# Shaping a nanobody against a Bacillota N-acetyltransferase

The target was an N-acetyltransferase from Bacillota, possibly a single domain of a longer protein, and the binder was a nanobody of 117 residues.

Target sequence: MNEIQHIDKQFIIGEIEHPKAFLSYFESGDKEISIDHTVVSPELRGQGIAKQLVDEAVKYAKAHDLKIVPICSYVRKVIEATPEYHDVLVK

Starting nanobody: QVQLQESGGGLVQPGGSLRLSCAASGSTSSSYSWGWYRQAPGKQREPVAISIDEDRLYYAEPVKGRFTISRDNAQNKVYLQMNSLKPEDTAVYYCWLDYADDMGSSWGQGTQVTVSS

In silico complex, binder last:
Amino acid sequence: MNEIQHIDKQFIIGEIEHPKAFLSYFESGDKEISIDHTVVSPELRGQGIAKQLVDEAVKYAKAHDLKIVPICSYVRKVIEATPEYHDVLVK
Amino acid sequence: QVQLQESGGGLVQPGGSLRLSCAASGSTSSSYSWGWYRQAPGKQREPVAISIDEDRLYYAEPVKGRFTISRDNAQNKVYLQMNSLKPEDTAVYYCWLDYADDMGSSWGQGTQVTVSS
Repeated sequence: MNEIQHIDKQFIIGEIEHPKAFLSYFESGDKEISIDHTVVSPELRGQGIAKQLVDEAVKYAKAHDLKIVPICSYVRKVIEATPEYHDVLVK
Repeated sequence: QVQLQESGGGLVQPGGSLRLSCAASGSTSSSYSWGWYRQAPGKQREPVAISIDEDRLYYAEPVKGRFTISRDNAQNKVYLQMNSLKPEDTAVYYCWLDYADDMGSSWGQGTQVTVSS
């Protein structure tokens, strides 16, 4: 299991300065975050790492009563395909 | 990989207007997020305006009502109309494209916008 760290508006796997994978967001409104990047290093591809990062971001949003704007195309696809995540989308 | 080229930057007085243009070299999709970030001296690069898909737009709070993003998929271009410019809008403006089916994105080389009397 890859340990995901939540630091500086990123969810990170690996070293903070040289992450093996990350998802980044920015605060885009009251109780709203926009996720603009999801990056996975080649050595971690095919292991579901990008999905794990999205799951963690959604968990964070739900825990803090936040909505998500899925700027990142990968995040958009995951949330649209996952009915239980639809509540976190900005209307 | 799509390459992006910005144009339209320059020097303008406060209250003036500029229109930035970004051309893509290659096919783009209406499902790609495509837009603009900026980086002012001594600050981190920040999002300005993004066309997330055909139906959704993001604008940073300081630019709402003053900037308008528009997208011409037929010509593979995205535009940023910048009205009522303020000195705090001074920055290098970067075009950014996120691929819908890839784990990657493209950045332009940047165009300087300077708002000064």

Residues are numbered sequentially along each chain, without an antibody numbering scheme. The site on the target combined strand residues (F26, S28, D36 and H37), a loop carrying the hydrophobic I71, and a helix presenting S73 and the basic pair R76 and K77. The starting nanobody surrounded target I71 with its S33, I50, I52 and W96, and rested its P47 and Y58 against target F26. Its Y37, D98 and D101 made polar links to target D36, S73 and K77, respectively.

All structures and outcomes here were computed, and none was confirmed by experiment. Each mutant was made from, and compared with, the best design so far, called the incumbent.

## S33D+D98N+D101E

S33D+D98N+D101E was predicted to diminish binding greatly. In the incumbent, binder S33 in CDR1 hydrogen-bonded to target R76 and the backbone of target I71. In CDR3, D98 bonded to target S73 and D101 formed a salt bridge with target K77. The mutant could not be placed reliably, so its contacts offered no way to divide the blame.

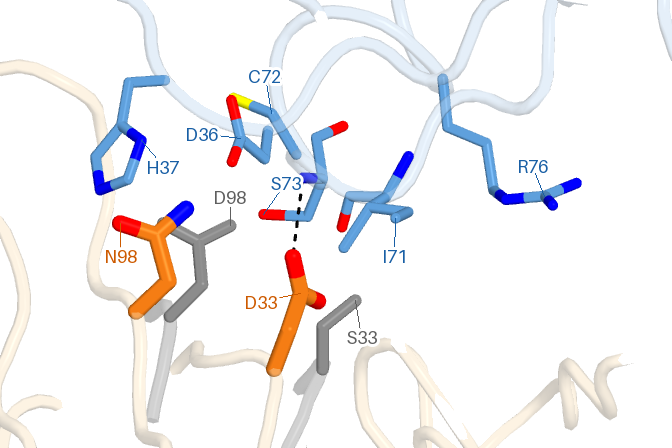
Binder mutations S33D+D98N are shown with old side chains in gray, new ones in orange, and target residues, including I71, S73 and R76, in blue. Each close-up shows one of several predicted models, with close polar atoms joined by dashes; the text counts only contacts that most of the models share.

## S31D+D53E

S31D+D53E left predicted binding about the same, and the incumbent stayed. Binder position 31 bonded to target R76 through its backbone, which aspartate could do as well as serine. In CDR2, D53 had only grazed that arginine, whereas the longer glutamate lay against it and formed a salt bridge. The cost of stripping water from the charges may have offset the new pairing.

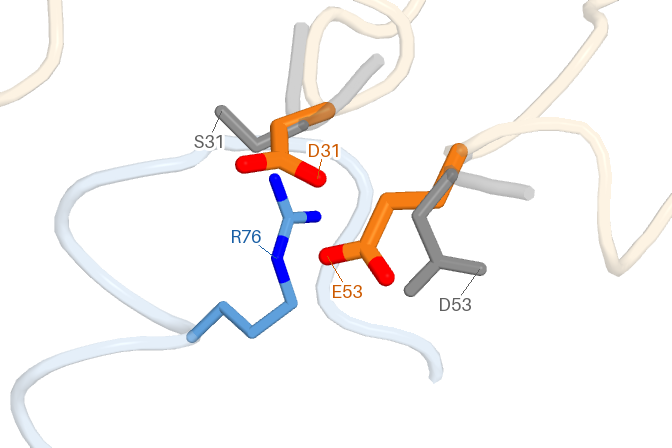
Binder mutations S31D+D53E appear with target R76.

## R56T+D98L

A large drop in binding was predicted for R56T+D98L, which had no dependable docked arrangement. Threonine removed a positive charge that CDR2 had held near target R76, in principle a relief. Leucine, however, could not reproduce the hydrogen bonds from binder D98 to the side chain and backbone of target S73, a loss that plausibly outweighed any benefit.

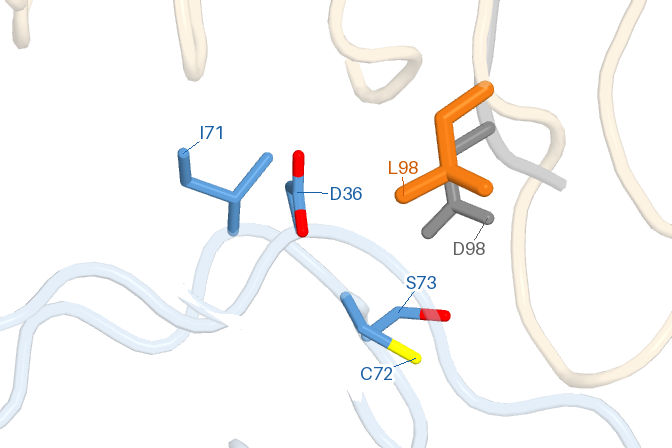
Binder mutation D98L is drawn with target D36, I71, C72 and S73.

## S33D+D98R+A100G

S33D+D98R+A100G sharply diminished predicted binding and left the nanobody's position uncertain. It altered the binder side chains that bonded to the target backbone at I71 and S73, and trimmed A100, which had brushed target S73 and K77. Reversing the charge at binder position 98 near a basic helix may have hurt, although that effect was not isolated.

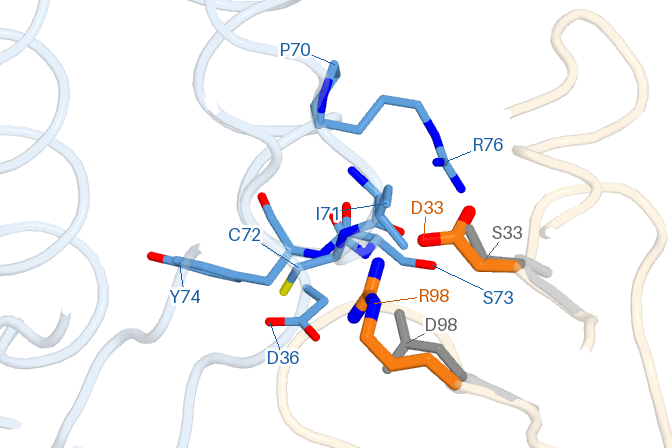
Binder mutations D98R+S33D are laid onto the earlier design's pose, beside target D36, I71, S73 and R76.

## D101V+M103L

D101V+M103L was predicted to boost binding, and this mutant became the incumbent. Valine gave up the salt bridge from binder D101 to target K77 and found no lasting partner in its place. At position 103, also in CDR3, neither methionine nor leucine touched the target consistently. The contacts did not explain the gain, but the salt bridge was evidently dispensable in this combination.

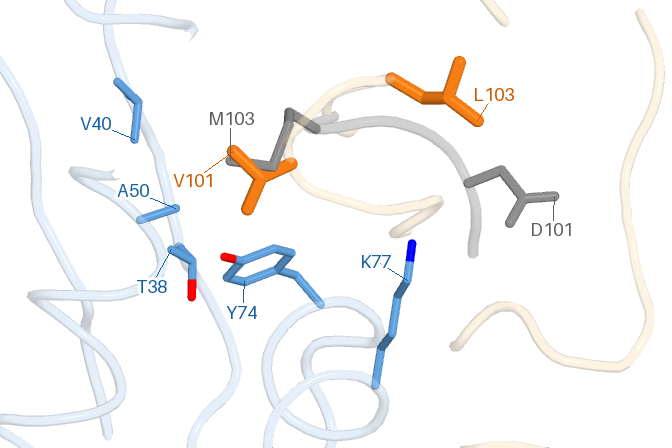
Binder mutations M103L+D101V are shown with target T38, V40, A50, Y74 and K77.

## S33Y

On its own, S33Y was predicted to diminish binding severely. The binder's serine had nestled against target I71 while hydrogen-bonding to its backbone, and with tyrosine no trustworthy complex emerged. Both side chains carry a hydroxyl, but tyrosine holds it beyond a bulky ring, which suggested that this spot required a short reach.

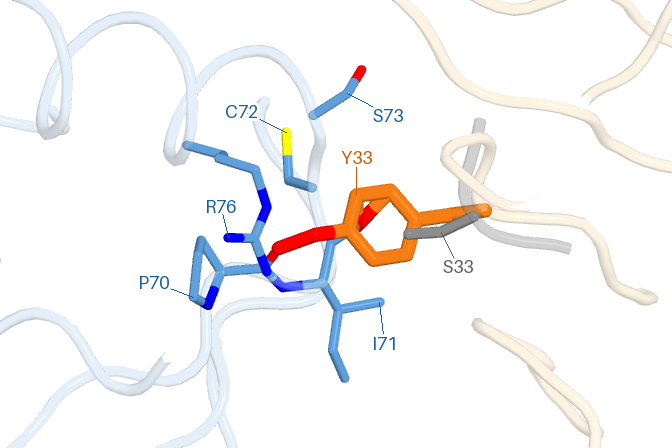
Binder mutation S33Y appears beside target P70, I71, C72, S73 and R76.

## D53T+D98F

Predicted binding diminished with D53T+D98F. Threonine lost the faint contact of binder position 53 with target R76. Phenylalanine leaned on target D36 and I71, where aspartate had touched target C72 and bonded to S73. Elsewhere, binder S31 lost its bond to target R76, and binder S33 and W96 lost their packing against target I71 and D36, respectively. The new hydrophobic contact apparently could not repay these losses.

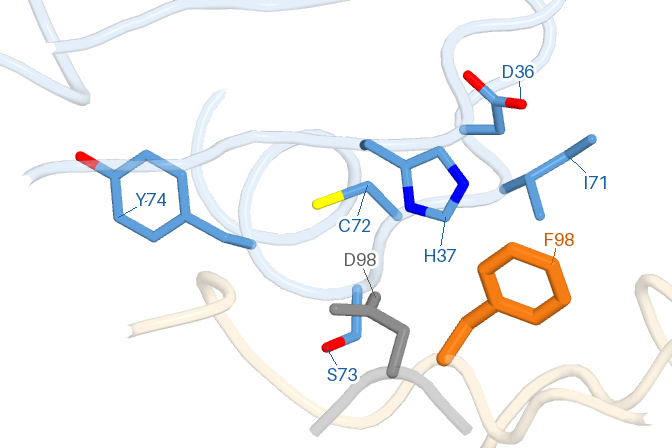
Binder mutation D98F is drawn among target D36, H37, I71, C72, S73 and Y74.

## S33L+A100Q

S33L+A100Q was expected to diminish binding steeply, and it yielded no reliable binding geometry. Leucine lacked the hydroxyl with which binder S33 had reached the backbone of target I71. Binder A100 had bonded to target S73 through its own backbone, something glutamine could in principle preserve. Given the result for S33Y, position 33 was the likelier source of trouble.

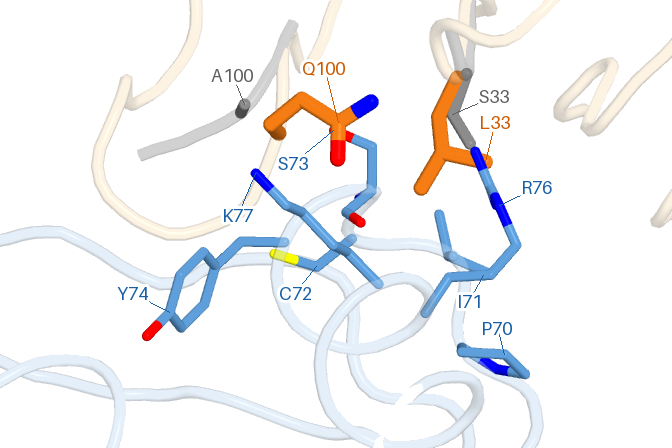
Binder mutations A100Q+S33L are superimposed on the earlier design's pose, with target I71, S73, R76 and K77.

## D53F+V101E+G104T

D53F+V101E+G104T boosted predicted binding, and all three mutations were carried forward. Where aspartate had scarcely reached target R76, phenylalanine lay against both it and S73. Binder D55 gained a salt bridge to the same arginine, while binder S31 lost its bond there and W96 drew away from target D36.

In CDR3, E101 had no persistent contact, like the valine before it, and T104 only skimmed target T38 and R45. An aromatic ring suits the flat, charged end of arginine, so the new arrangement around target R76 was a plausible cause, though no mutation was tested separately.

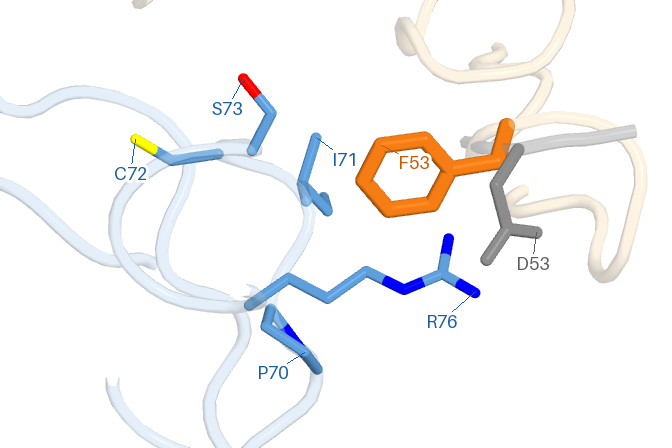
Binder mutation D53F is shown with target P70, I71, C72, S73 and R76.

## I52V+D102L

No appreciable change in binding was predicted for I52V+D102L, and it was not kept. The smaller valine in CDR2 still rested on target I71. In CDR3, leucine retained only a glancing contact with target R45, to which the backbone of binder D102 had been hydrogen-bonded. Unless opposing effects cancelled, neither that bond nor the extra carbon of isoleucine mattered much.

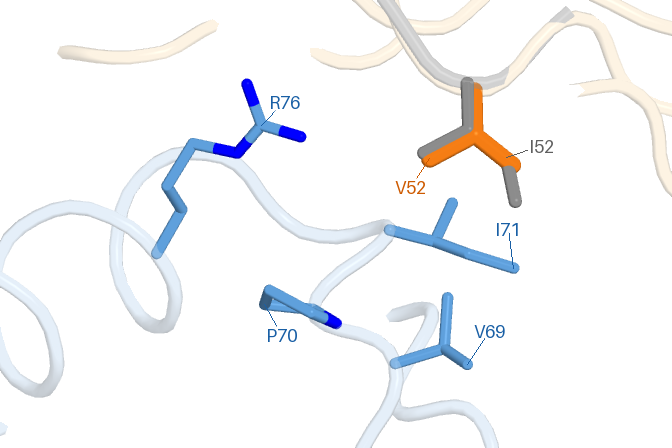
Binder mutation I52V appears with target V69, P70, I71 and R76.

## D98L+L103Q+T104R

D98L+L103Q+T104R was predicted to diminish binding heavily. In the incumbent, binder L103 by now sat against target V40, A50 and Y74, a largely nonpolar patch. Glutamine left it for target S73, L98 traded the hydrogen bonds to that serine for contact with target I71, and R104 found no stable partner. Binder S33, I50 and F53 also lost interactions, suggesting a disturbance across the whole interface.

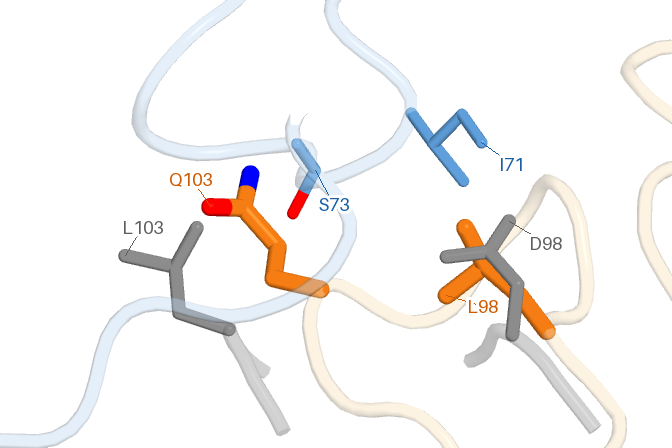
Binder mutations L103Q+D98L are drawn with target I71 and S73, the old binder laid onto the new pose.

## I52M+Y58F+L103S

With I52M+Y58F+L103S, modelled binding diminished. The CDR2 mutations preserved their local contacts: methionine touched target V69 as well as I71, and phenylalanine covered target F26 and S28 as tyrosine had. Binder S103, however, kept only target Y74 and was probably too small and polar to cover V40 and A50. The contact of binder F53 with target S73 and the bridge from binder D55 to target R76 also disappeared.

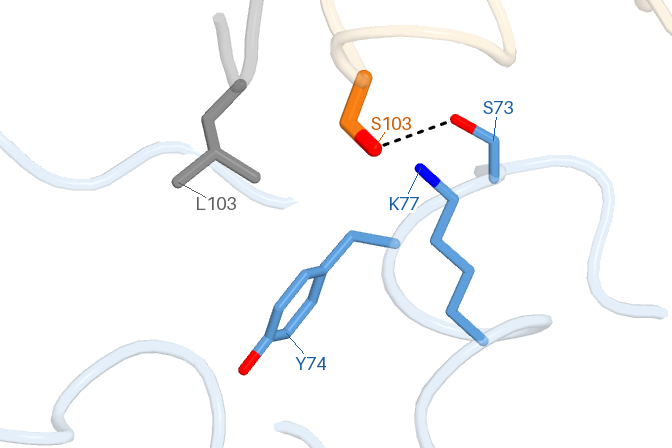
Binder mutation L103S is shown with target S73, Y74 and K77, the old binder overlaid on the new pose.

## D98Q+D102L

D98Q+D102L greatly diminished computed binding. Glutamine stayed against target C72 but made neither of the aspartate's hydrogen bonds to target S73, while binder position 102 lost its hold on target R45. Because D102L had been tolerated alongside I52V, suspicion fell on D98Q. A longer, neutral side chain seemed a poor substitute for aspartate, despite being polar.

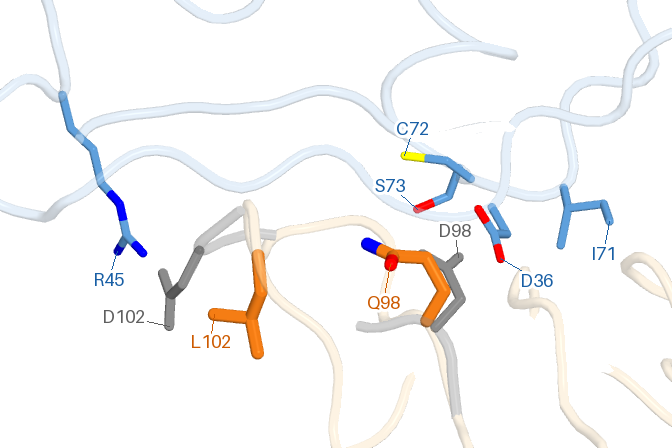
Binder mutations D98Q+D102L appear with target D36, R45, I71, C72 and S73.

## W96R+A100L+L103Y

The CDR3 mutant W96R+A100L+L103Y was predicted to diminish binding. Arginine kept the tryptophan's contact with target H37 and bonded to the backbone of target D36, but no longer covered I71. Binder L100 met target S73 more loosely than alanine had, and Y103 lay along target S73, Y74 and K77, away from V40 and A50.

Binder Y32 gained contacts with target P70 through C72, while binder F53 and D55 lost theirs with the helix. The nanobody appeared to have shifted into a less favorable fit.

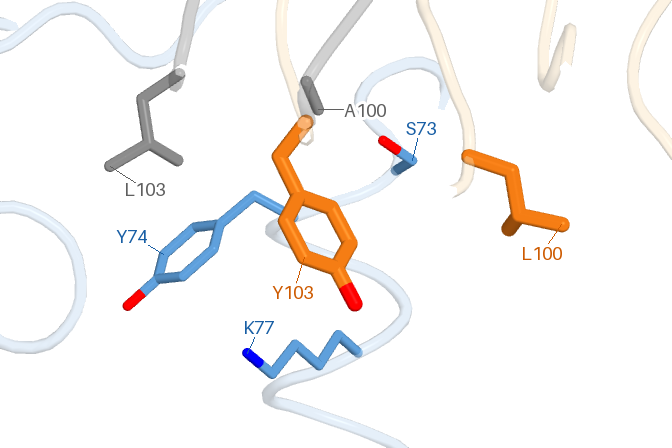
Binder mutations L103Y+A100L are drawn beside target S73, Y74 and K77, with the old binder placed on the new pose.

## S31V+S33R+D55L

Predicted binding fell steeply for S31V+S33R+D55L, and the complex could not be modelled with confidence. Binder S31 had been marginal, just brushing target S73. Leucine removed the charge that binder D55 had paired with target R76, and arginine put a long side chain where binder S33 had fitted closely against target I71. Crowding there would agree with the earlier replacements of this serine.

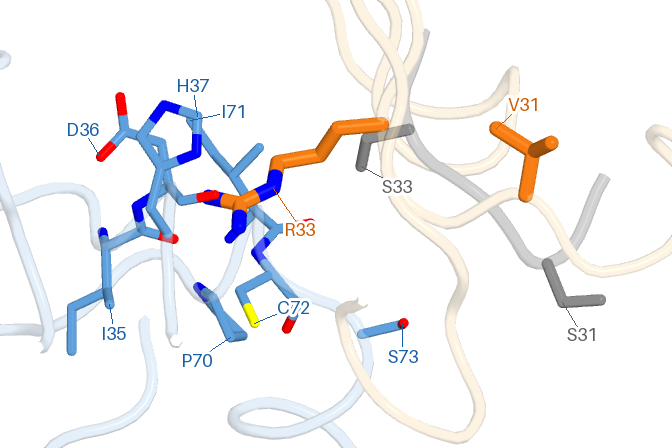
Binder mutations S33R+S31V are laid onto the earlier design's pose, near target D36, H37, I71 and S73.

## I50F+I52L+L103F

I50F+I52L+L103F was predicted to diminish binding by a wide margin. Both CDR2 positions still touched target I71, and binder F103 reached target A50 and Y74 but missed V40. Binder S31, S33 and Y58 gained contacts, yet F53 parted from target S73, and the salt bridges from binder D55 and R56 to target R76 and E32 were lost. All three positions had stayed hydrophobic, so shape presumably mattered too.

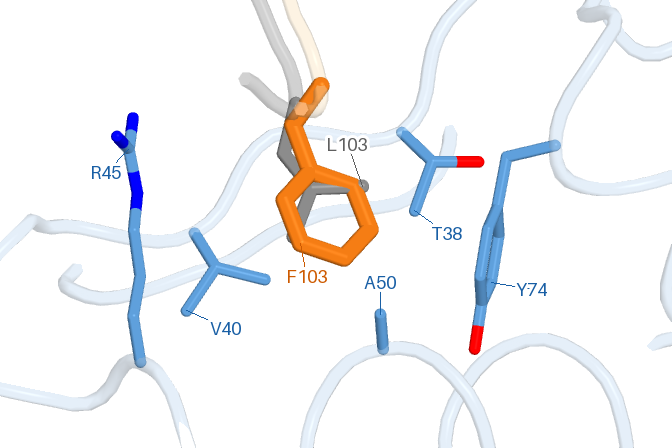
Binder mutation L103F is shown with target T38, V40, R45, A50 and Y74.

## S105L

The single mutation S105L was predicted to boost binding greatly, and it was adopted. This CDR3 serine had hardly reached target H37, whereas leucine settled against both H37 and V39 on the same strand. Binder Y37, in the framework, gained packing and a hydrogen bond with target H37, and binder I52 added contact with target V69. The leucine probably buried previously unused surface while steadying the interactions around it.

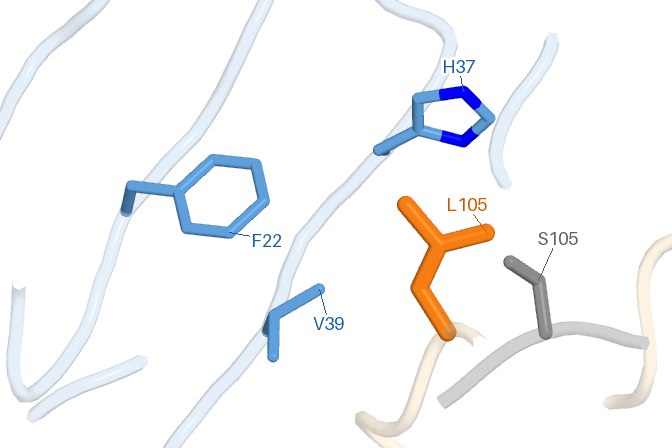
Binder mutation S105L appears with target F22, H37 and V39.

## D98T+T104L

D98T+T104L strongly diminished predicted binding and was discarded. Binder T98 made only fleeting contact with target D36 and I71 through S73, losing the aspartate's hydrogen bonds. Binder position 104 remained peripheral, near target R45. Although binder W96 gained contact with target D36, binder Y37 lost its bond to target H37. The missing bonds to target S73 were again the most likely explanation.

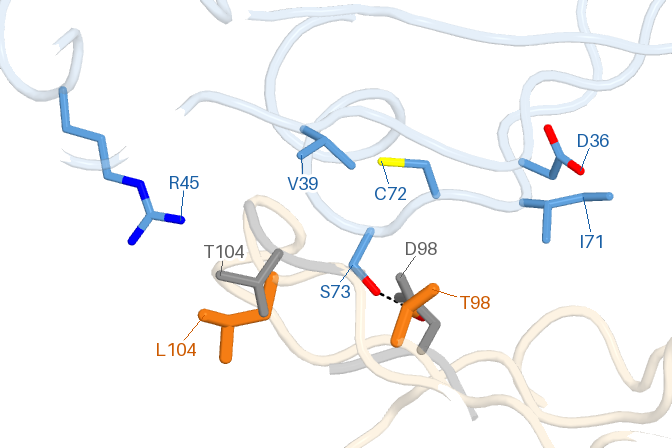
Binder mutations D98T+T104L are drawn with target D36, V39, R45, I71, C72 and S73.

## D53F+D101E+M103L+G104T+S105L

The best design overall carried D53F+D101E+M103L+G104T+S105L, with position 101 having passed through valine. It was predicted to bind far better than the starting nanobody, and its interface was modelled with confidence.

Final nanobody: QVQLQESGGGLVQPGGSLRLSCAASGSTSSSYSWGWYRQAPGKQREPVAISIFEDRLYYAEPVKGRFTISRDNAQNKVYLQMNSLKPEDTAVYYCWLDYAEDLTLSWGQGTQVTVSS

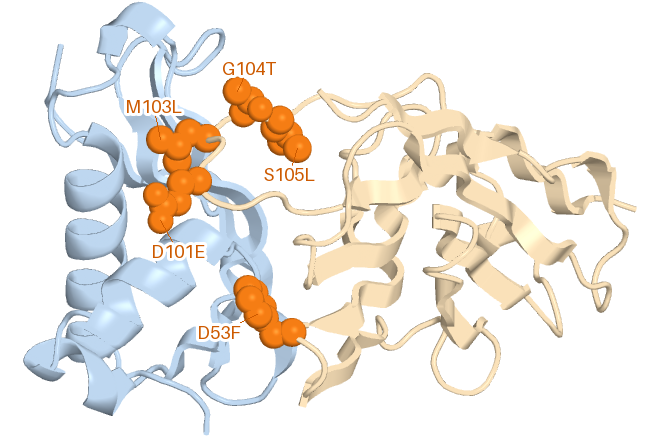
The whole final complex is shown with the target in pale blue, the binder in pale orange, and side chains that differ from the start as orange spheres.

The predictions favored two short polar anchors on the binder: serine at 33, bonded to the backbone of target I71, and aspartate at 98, bonded to target S73. Every mutant that replaced either fared worse, although only S33 was changed alone. Around them, binder I50, I52 and W96 enclosed target I71, while binder P47 and Y58 covered target F26.

Beyond this core, the favored binder had leucine at 105 against target H37 and V39, the clearest single gain. Its leucine at 103 lay against target V40, A50 and Y74, with backbone bonds to target V40 and R45. An aromatic F53 and an acidic D55 on the binder shared target R76, and binder R56 paired with target E32.

The predictions argued against bulk or charge at binder position 33 and against giving up D98. Polar or aromatic residues at 103 also fared poorly, though always in company with other mutations, and an added salt bridge was no guarantee of improvement. What they favored for this target was a binder that preserved its short hydrogen-bonding anchors and extended well-fitted nonpolar contact around them.